# Nanobody variants against bacterial S-adenosylmethionine decarboxylase

Target, bacterial S-adenosylmethionine decarboxylase: MSSYWGYHLMLDCSGCNDNISERSVIYFFIKDLVKQIDMVAAGEPIIEHLLPGDPKQGYSLMQLITTSNICAHFMDLDGTAYFDIFSCKEYDIDLAQKIVQEYFAPEKMRVNFITRHAD

Starting nanobody, numbered sequentially along the chain: EVQLVESGGGLVQPGRSLTLSCAASGFTVSTYIMGWYRQAPGKQRELVAAIYGEDPYYADSVKGRFTISRDNAKNSIYLQMNSLRPEDTALYYCARTSLGRLPDKERVWGQGTQVTVSS

The predicted pose of the binder on its target:
Amino acid sequence: MSSYWGYHLMLDCSGCNDNISERSVIYFFIKDLVKQIDMVAAGEPIIEHLLPGDPKQGYSLMQLITTSNICAHFMDLDGTAYFDIFSCKEYDIDLAQKIVQEYFAPEKMRVNFITRHAD
Amino acid sequence: EVQLVESGGGLVQPGRSLTLSCAASGFTVSTYIMGWYRQAPGKQRELVAAIYGEDPYYADSVKGRFTISRDNAKNSIYLQMNSLRPEDTALYYCARTSLGRLPDKERVWGQGTQVTVSS
């Protein structure tokens, strides 16, 4: 019996490659991530290029999964990306990081992991 | 000697179909994100469809009308374009997009094949 409700992995990436600005790469990234960490997508991902002309312009990704959500935000102009992997189902934290490395090749990745429990 | 060679473009009447082909050499199509892009005069180049693994991606403007496919034995991808409209008129490009590996992260383009939909 688990002493927590779920996993919450946050990845803060810098020095990413140009794939962070490619809608098709982001689409295949989320499809592959959901499959490899053994999650089930609830509907299609939302991928939108936001804030055109703003220093923080870039793609935002939202994917509902049956056990919560995966979100990410990609910054066109400074090569940073931020990932939020929240699930009440356990997943391979190291695998999730490897998949982000495979697609976006960050030079640096800050990792924050917490377990979630309302009590 | 990485090359992408498109073929199958032409002039067609609205409501008709065309099949575009893209033959790849110097690499294996199944290990990359392969895509079709198009550019109409005065417009930005836009992603039309992409394939990676078993999953296709389609732009909203072509869903239900266009089908992307890959033939690994022929090292080729195809775009079946049905119910063609005048707004589908464009130069169509095949493209290879790498996942996060440097130095081959650069996208590779074919020379394009013209599709013109006119009465």
């Amino acid at each position: 019996m688990s002493s927590y409700w779920g996993y919450h992995l946050m990845l803060d990436c810098s020095g990413c490659n140009d794939n962070i600005s490619e809608r098709s790469v982001i689409y295949f990234f989320i499809k592959d991530l959901v499959k490899q960490i053994d999650m089930v997508a609830a509907g299609e991902p939302i991928i939108e290029h936001l804030l055109p002309g703003d220093p923080k312009q870039g793609y935002s990704l939202m994917q509902l999964i049956t056990t919560s959500n995966i979100c990410a935000h990609f910054m066109d102009l400074d090569g940073t990306a931020y990932f939020d992997i929240f699930s009440c189902k356990e997943y391979d934290i190291d695998l999730a990081q490897k998949i982000v490395q495979e697609y976006f090749a960050p030079e640096k990745m800050r990792v924050n992991f917490i377990t979630r429990h309302a009590d | 000697e990485v090359q992408l060679v498109e073929s199958g473009g032409g002039l067609v009447q609205p409501g008709r179909s065309l099949t575009l082909s893209c033959a790849a050499s110097g690499f294996t199509v199944s290990t990359y994100i392969m895509g079709w892009y198009r550019q109409a005069p005065g417009k930005q180049r836009e992603l039309v469809a992409a394939i990676y693994g078993e999953d296709p991606y389609y732009a909203d403007s072509v869903k239900g009308r266009f089908t992307i496919s890959r033939d690994n034995a022929k090292n080729s991808i195809y775009l079946q374009m049905n119910s063609l409209r005048p707004e589908d008129t464009a130069l169509y490009y095949c493209a290879r997009t790498s996942l996060g590996r440097l130095p081959d992260k650069e996208r590779v383009w074919g020379q394009g094949t013209q599709v013109t939909v006119s009465s």

All structures and binding outcomes described here were computed rather than measured.

## CDR2 beside target Tyr27

The first variant changed nanobody threonine 31 to serine in CDR1 and tyrosine 57 to leucine in CDR2, and predicted affinity rose. Neither residue at position 31 made steady contact with the target. Tyr57 had rested against target Arg23 and Tyr27, whereas Leu57 lay against Ser24 and Tyr27, and nanobody Ile33 also reached target Ser24. The smaller leucine may have fitted this helical surface better, although neither mutation was tested alone. Both were kept in the template, the best design so far, on which the next variant was built.

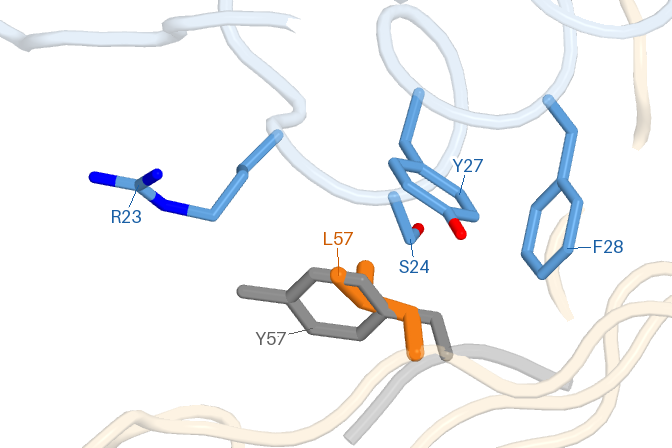
Tyrosine 57 to leucine, with the old side chain in gray, the new one in orange, and target Arg23, Ser24, Tyr27 and Phe28 in blue. Here and below, any dashes link polar atoms that lie close in one sampled model; the text follows the consensus of the predictions, so the two can differ.

Changing proline 56 to leucine in CDR2 gave a better predicted binder. The backbone hydrogen bond between this position and target Tyr27 persisted. Next door, nanobody Asp55 gained contact with target Lys31 and a salt bridge to Lys35, while nanobody Ile33 lost its contact with target Ser24. Removing the proline ring may have let the loop settle more comfortably against the target. Leu56 joined the template.

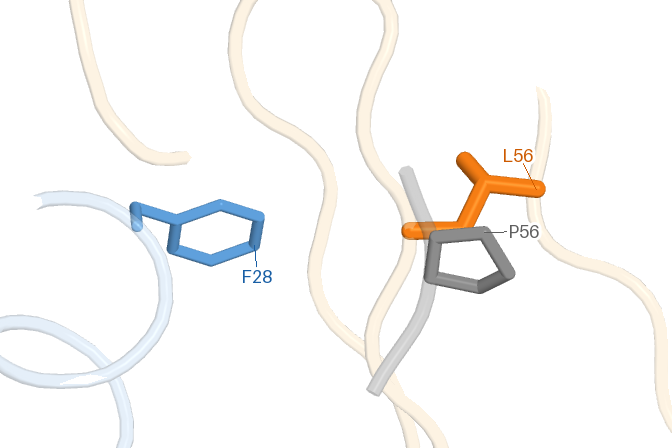
Proline 56 to leucine, beside target Phe28.

## CDR2 over target Phe28

With the CDR2 mutation tyrosine 52 to isoleucine, predicted affinity fell sharply. Both side chains lay against target Phe28, so the contacts alone did not explain the drop. Isoleucine is hydrophobic, but it branches at the beta carbon, next to the backbone, and that shape may have fitted poorly where the flat ring had been.

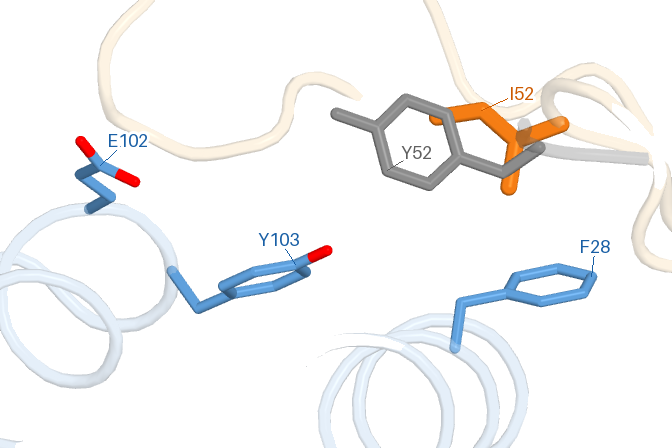
Tyrosine 52 to isoleucine, with target Phe28, Glu102 and Tyr103.

Mutating tyrosine 52 to asparagine left predicted affinity about the same. Asn52 kept the contact with target Phe28, and nanobody Arg107 gained close contact with target Glu22. An aromatic ring therefore seemed dispensable, perhaps because asparagine also offers a planar group without beta branching. The template retained Tyr52.

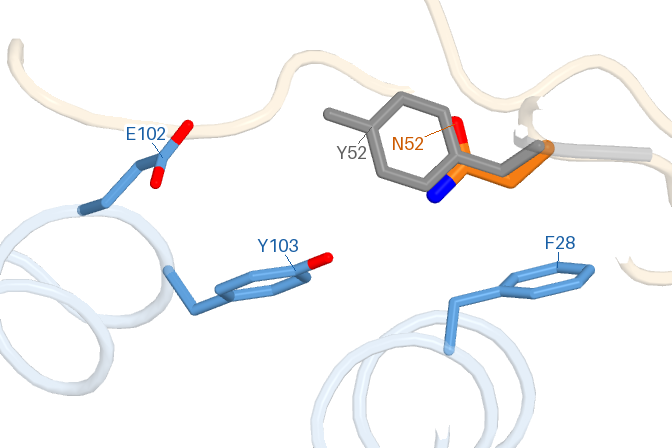
Tyrosine 52 to asparagine, near target Phe28, Glu102 and Tyr103.

A variant combining tyrosine 52 to glycine with glutamate 54 to alanine scored below the template. Gly52 only grazed target Phe28, and position 54 had marginal contact with target Lys35 before and after. Lost cover over Phe28 was a plausible cause, but the effects of the two mutations could not be separated.

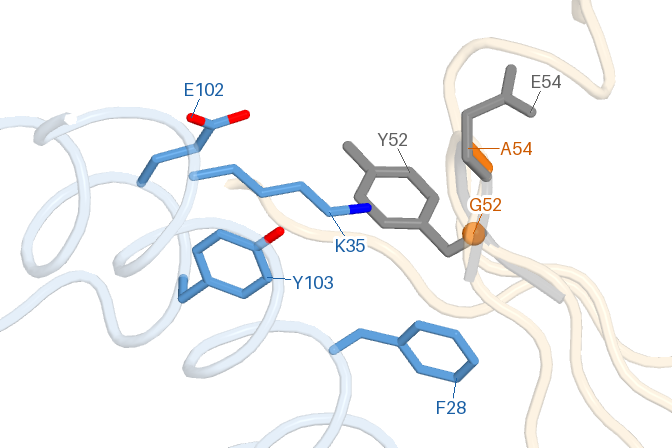
Tyrosine 52 to glycine and glutamate 54 to alanine, with target Phe28, Lys35, Glu102 and Tyr103.

The neighboring CDR2 mutation, isoleucine 51 to methionine, was computed to be neutral. Either side chain made only glancing contact with target Phe28, so this exchange of hydrophobic residues probably altered little at the interface. Ile51 stayed.

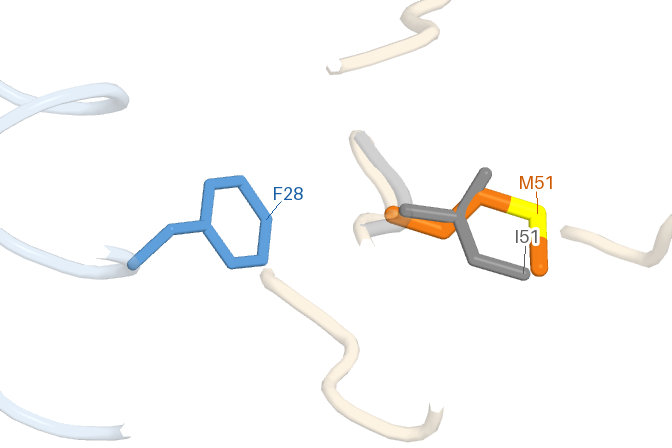
Isoleucine 51 to methionine, beside target Phe28.

## CDR2 and CDR3 along target Asn19 to Phe28

Pairing leucine 57 to histidine in CDR2 with threonine 97 to aspartate in CDR3 produced a much poorer predicted binder. In the template, Leu57 nestled against target Ser24, Tyr27 and Phe28, while Thr97 lightly brushed Asn19 and Val25. The variant could not be placed reliably on the target, so its contacts were unknown. A polar ring in place of leucine, a new negative charge near target Val25, or both might have been responsible.

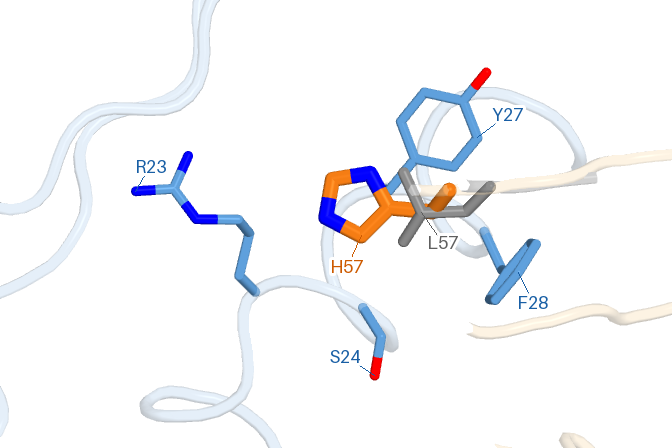
Leucine 57 to histidine, with target Arg23, Ser24, Tyr27 and Phe28.

The variant carrying leucine 57 to methionine scored about level with the template. Met57 still met target Ser24 and Tyr27, and traded Phe28 for Arg23. A flexible hydrophobic chain of similar size appeared to serve as well as leucine, which remained in the template.

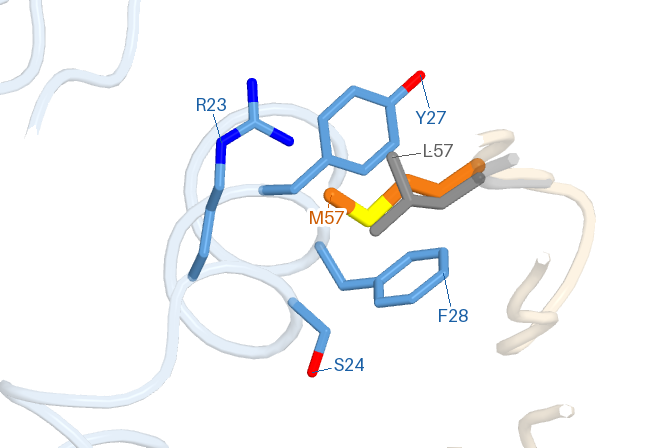
Leucine 57 to methionine, near target Arg23, Ser24, Tyr27 and Phe28.

In CDR3, changing serine 98 to asparagine made little difference to predicted affinity. Both residues formed a backbone hydrogen bond with target Asn19, and a bond of that kind can be fairly insensitive to the side chain. The mutation was not carried forward.

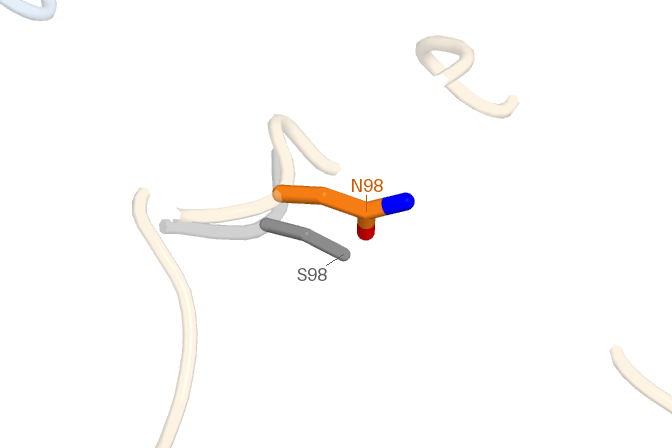
Serine 98 to asparagine, with no target residue near enough to be shown.

Mutating alanine 50 to tyrosine in CDR2 was computed to be strongly unfavorable. Ala50 had sat directly against target Phe28, and no dependable bound arrangement emerged for Tyr50. The likeliest reading was that a space suited to a methyl group could not take an aromatic ring.

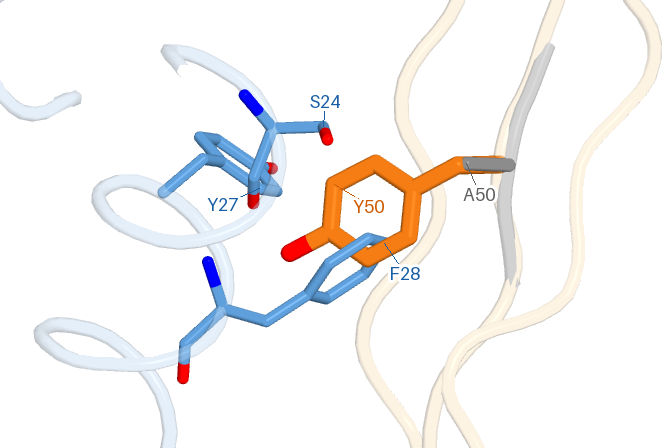
Alanine 50 to tyrosine, laid onto the template's pose, with target Ser24, Tyr27 and Phe28.

After the change of tyrosine 52 to valine, predicted affinity fell steeply. Val52 still touched target Phe28, but nanobody Asp55 lost its interactions with target Lys31 and Lys35, and nanobody Leu56 lost its backbone hydrogen bond to target Tyr27. In the framework, Tyr37 gained a hydrogen bond to target Glu22 and Leu47 met target Ser24, evidently without compensating. Together with the isoleucine result, this suggested that beta branching was poorly tolerated at position 52.

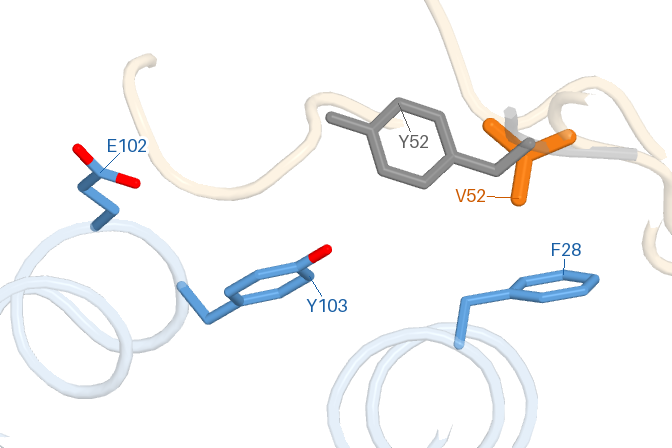
Tyrosine 52 to valine, with target Phe28, Glu102 and Tyr103.

Changing leucine 57 to serine yielded a poorer predicted binder. Ser57 reached target Tyr27 but no longer Ser24 or Phe28, and the backbone hydrogen bond between nanobody Leu56 and target Tyr27 disappeared. A short polar side chain probably could not cover this surface as leucine and methionine did.

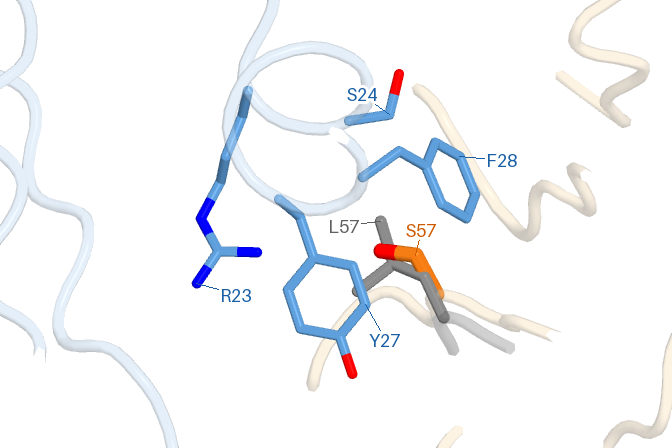
Leucine 57 to serine, near target Arg23, Ser24, Tyr27 and Phe28.

Tyrosine 52 to valine, combined with leucine 56 to tyrosine, scored far below the template. Val52 stayed against target Phe28, while Tyr56 lost the backbone hydrogen bond and only skimmed Tyr27 and Phe28. Nanobody Asp55 parted from target Lys31 and Lys35, and nanobody Ser98 lost its bond to target Asn19. In CDR3, Arg101 gained a backbone hydrogen bond with target Glu102, and Arg107 gained close contact with target Glu22. Since Val52 alone had caused a large predicted loss, the effect of Tyr56 was unclear, beyond its failure to rescue the variant.

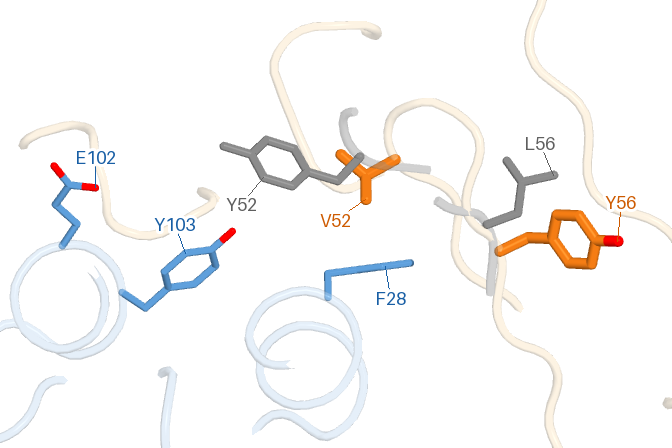
Tyrosine 52 to valine and leucine 56 to tyrosine, with target Phe28, Glu102 and Tyr103.

## The loops near target Glu102 and Tyr103

With leucine 99 to arginine in CDR3, predicted affinity held roughly steady. Leu99 had lain against target Glu102 and Tyr103. Arg99 kept the Tyr103 contact and formed a salt bridge with Glu102 and a backbone hydrogen bond with Asn19. Meanwhile, the main-chain pairing with target Glu102 moved from nanobody Gly100 to Arg101. The cost of stripping water from the charged groups may have offset the new interactions. Leu99 was retained.

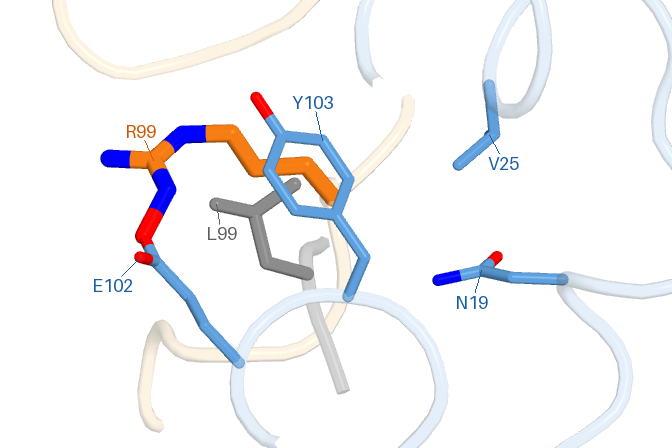
Leucine 99 to arginine, with target Asn19, Val25, Glu102 and Tyr103.

Back in CDR2, tyrosine 52 to alanine was computed to be unfavorable. Ala52 still contacted target Phe28, though a methyl group presumably covered less of the ring. The loss was milder than with valine or isoleucine, suggesting that too little side chain cost less here than an ill-fitting shape.

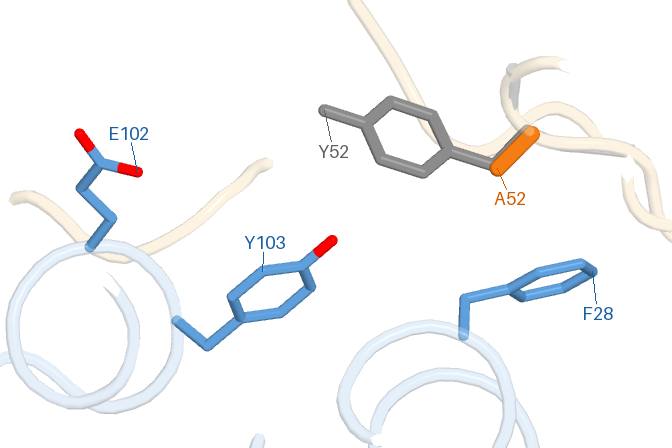
Tyrosine 52 to alanine, near target Phe28, Glu102 and Tyr103.

## The far end of CDR3

When the mutation glutamate 106 to leucine was made in CDR3, predicted affinity rose. Glu106 had made no lasting contact with the target, whereas Leu106 lay against target Asn17, Asp18 and Asn19, where a loop meets a helix. Leucine may have settled on the nonpolar parts of these polar residues, and removing a negative charge near Asp18 may also have helped. Leu106 entered the template.

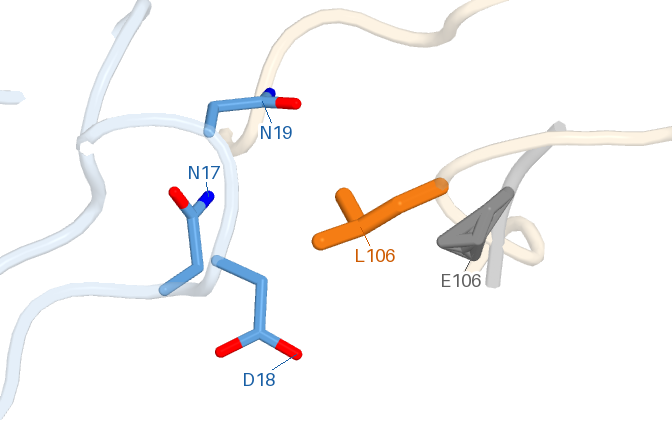
Glutamate 106 to leucine, with target Asn17, Asp18 and Asn19.

## The whole interface

The best design carried threonine 31 to serine, proline 56 to leucine, tyrosine 57 to leucine and glutamate 106 to leucine. It was a far better predicted binder than the starting nanobody, and its interface was modelled with confidence.

Final nanobody: EVQLVESGGGLVQPGRSLTLSCAASGFTVSSYIMGWYRQAPGKQRELVAAIYGEDLLYADSVKGRFTISRDNAKNSIYLQMNSLRPEDTALYYCARTSLGRLPDKLRVWGQGTQVTVSS

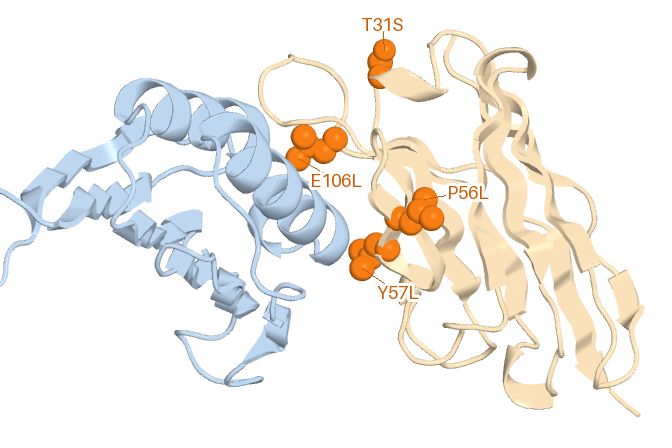
The final complex, with the target in pale blue, the nanobody in pale orange, and side chains that differ from the start as orange spheres.

In this model, nanobody Ile33, Ala50, Tyr52 and Asp55 gathered around target Phe28, while Leu56 and Leu57 engaged target Tyr27. In CDR3, Ser98 formed a backbone hydrogen bond with target Asn19, Leu99 rested on target Tyr103, and Gly100 and Arg101 paired with the target backbone around Glu102 and Tyr103. Nanobody Leu106 covered target Asn17 to Asn19. Target Glu22 was held by a hydrogen bond from nanobody Tyr37 and a salt bridge from Arg107, although neither position was varied.

The predictions favored a binder that preserves these backbone bonds and fits closely around target Tyr27 and Phe28. That meant a small residue such as alanine at position 50, tyrosine or asparagine at 52, leucine over proline at 56, leucine or methionine at 57, and leucine over glutamate at 106. They argued against a bulky ring at 50, beta-branched or very small residues at 52, serine at 57, and the pairing of His57 with Asp97. An added salt bridge at position 99 brought no predicted gain.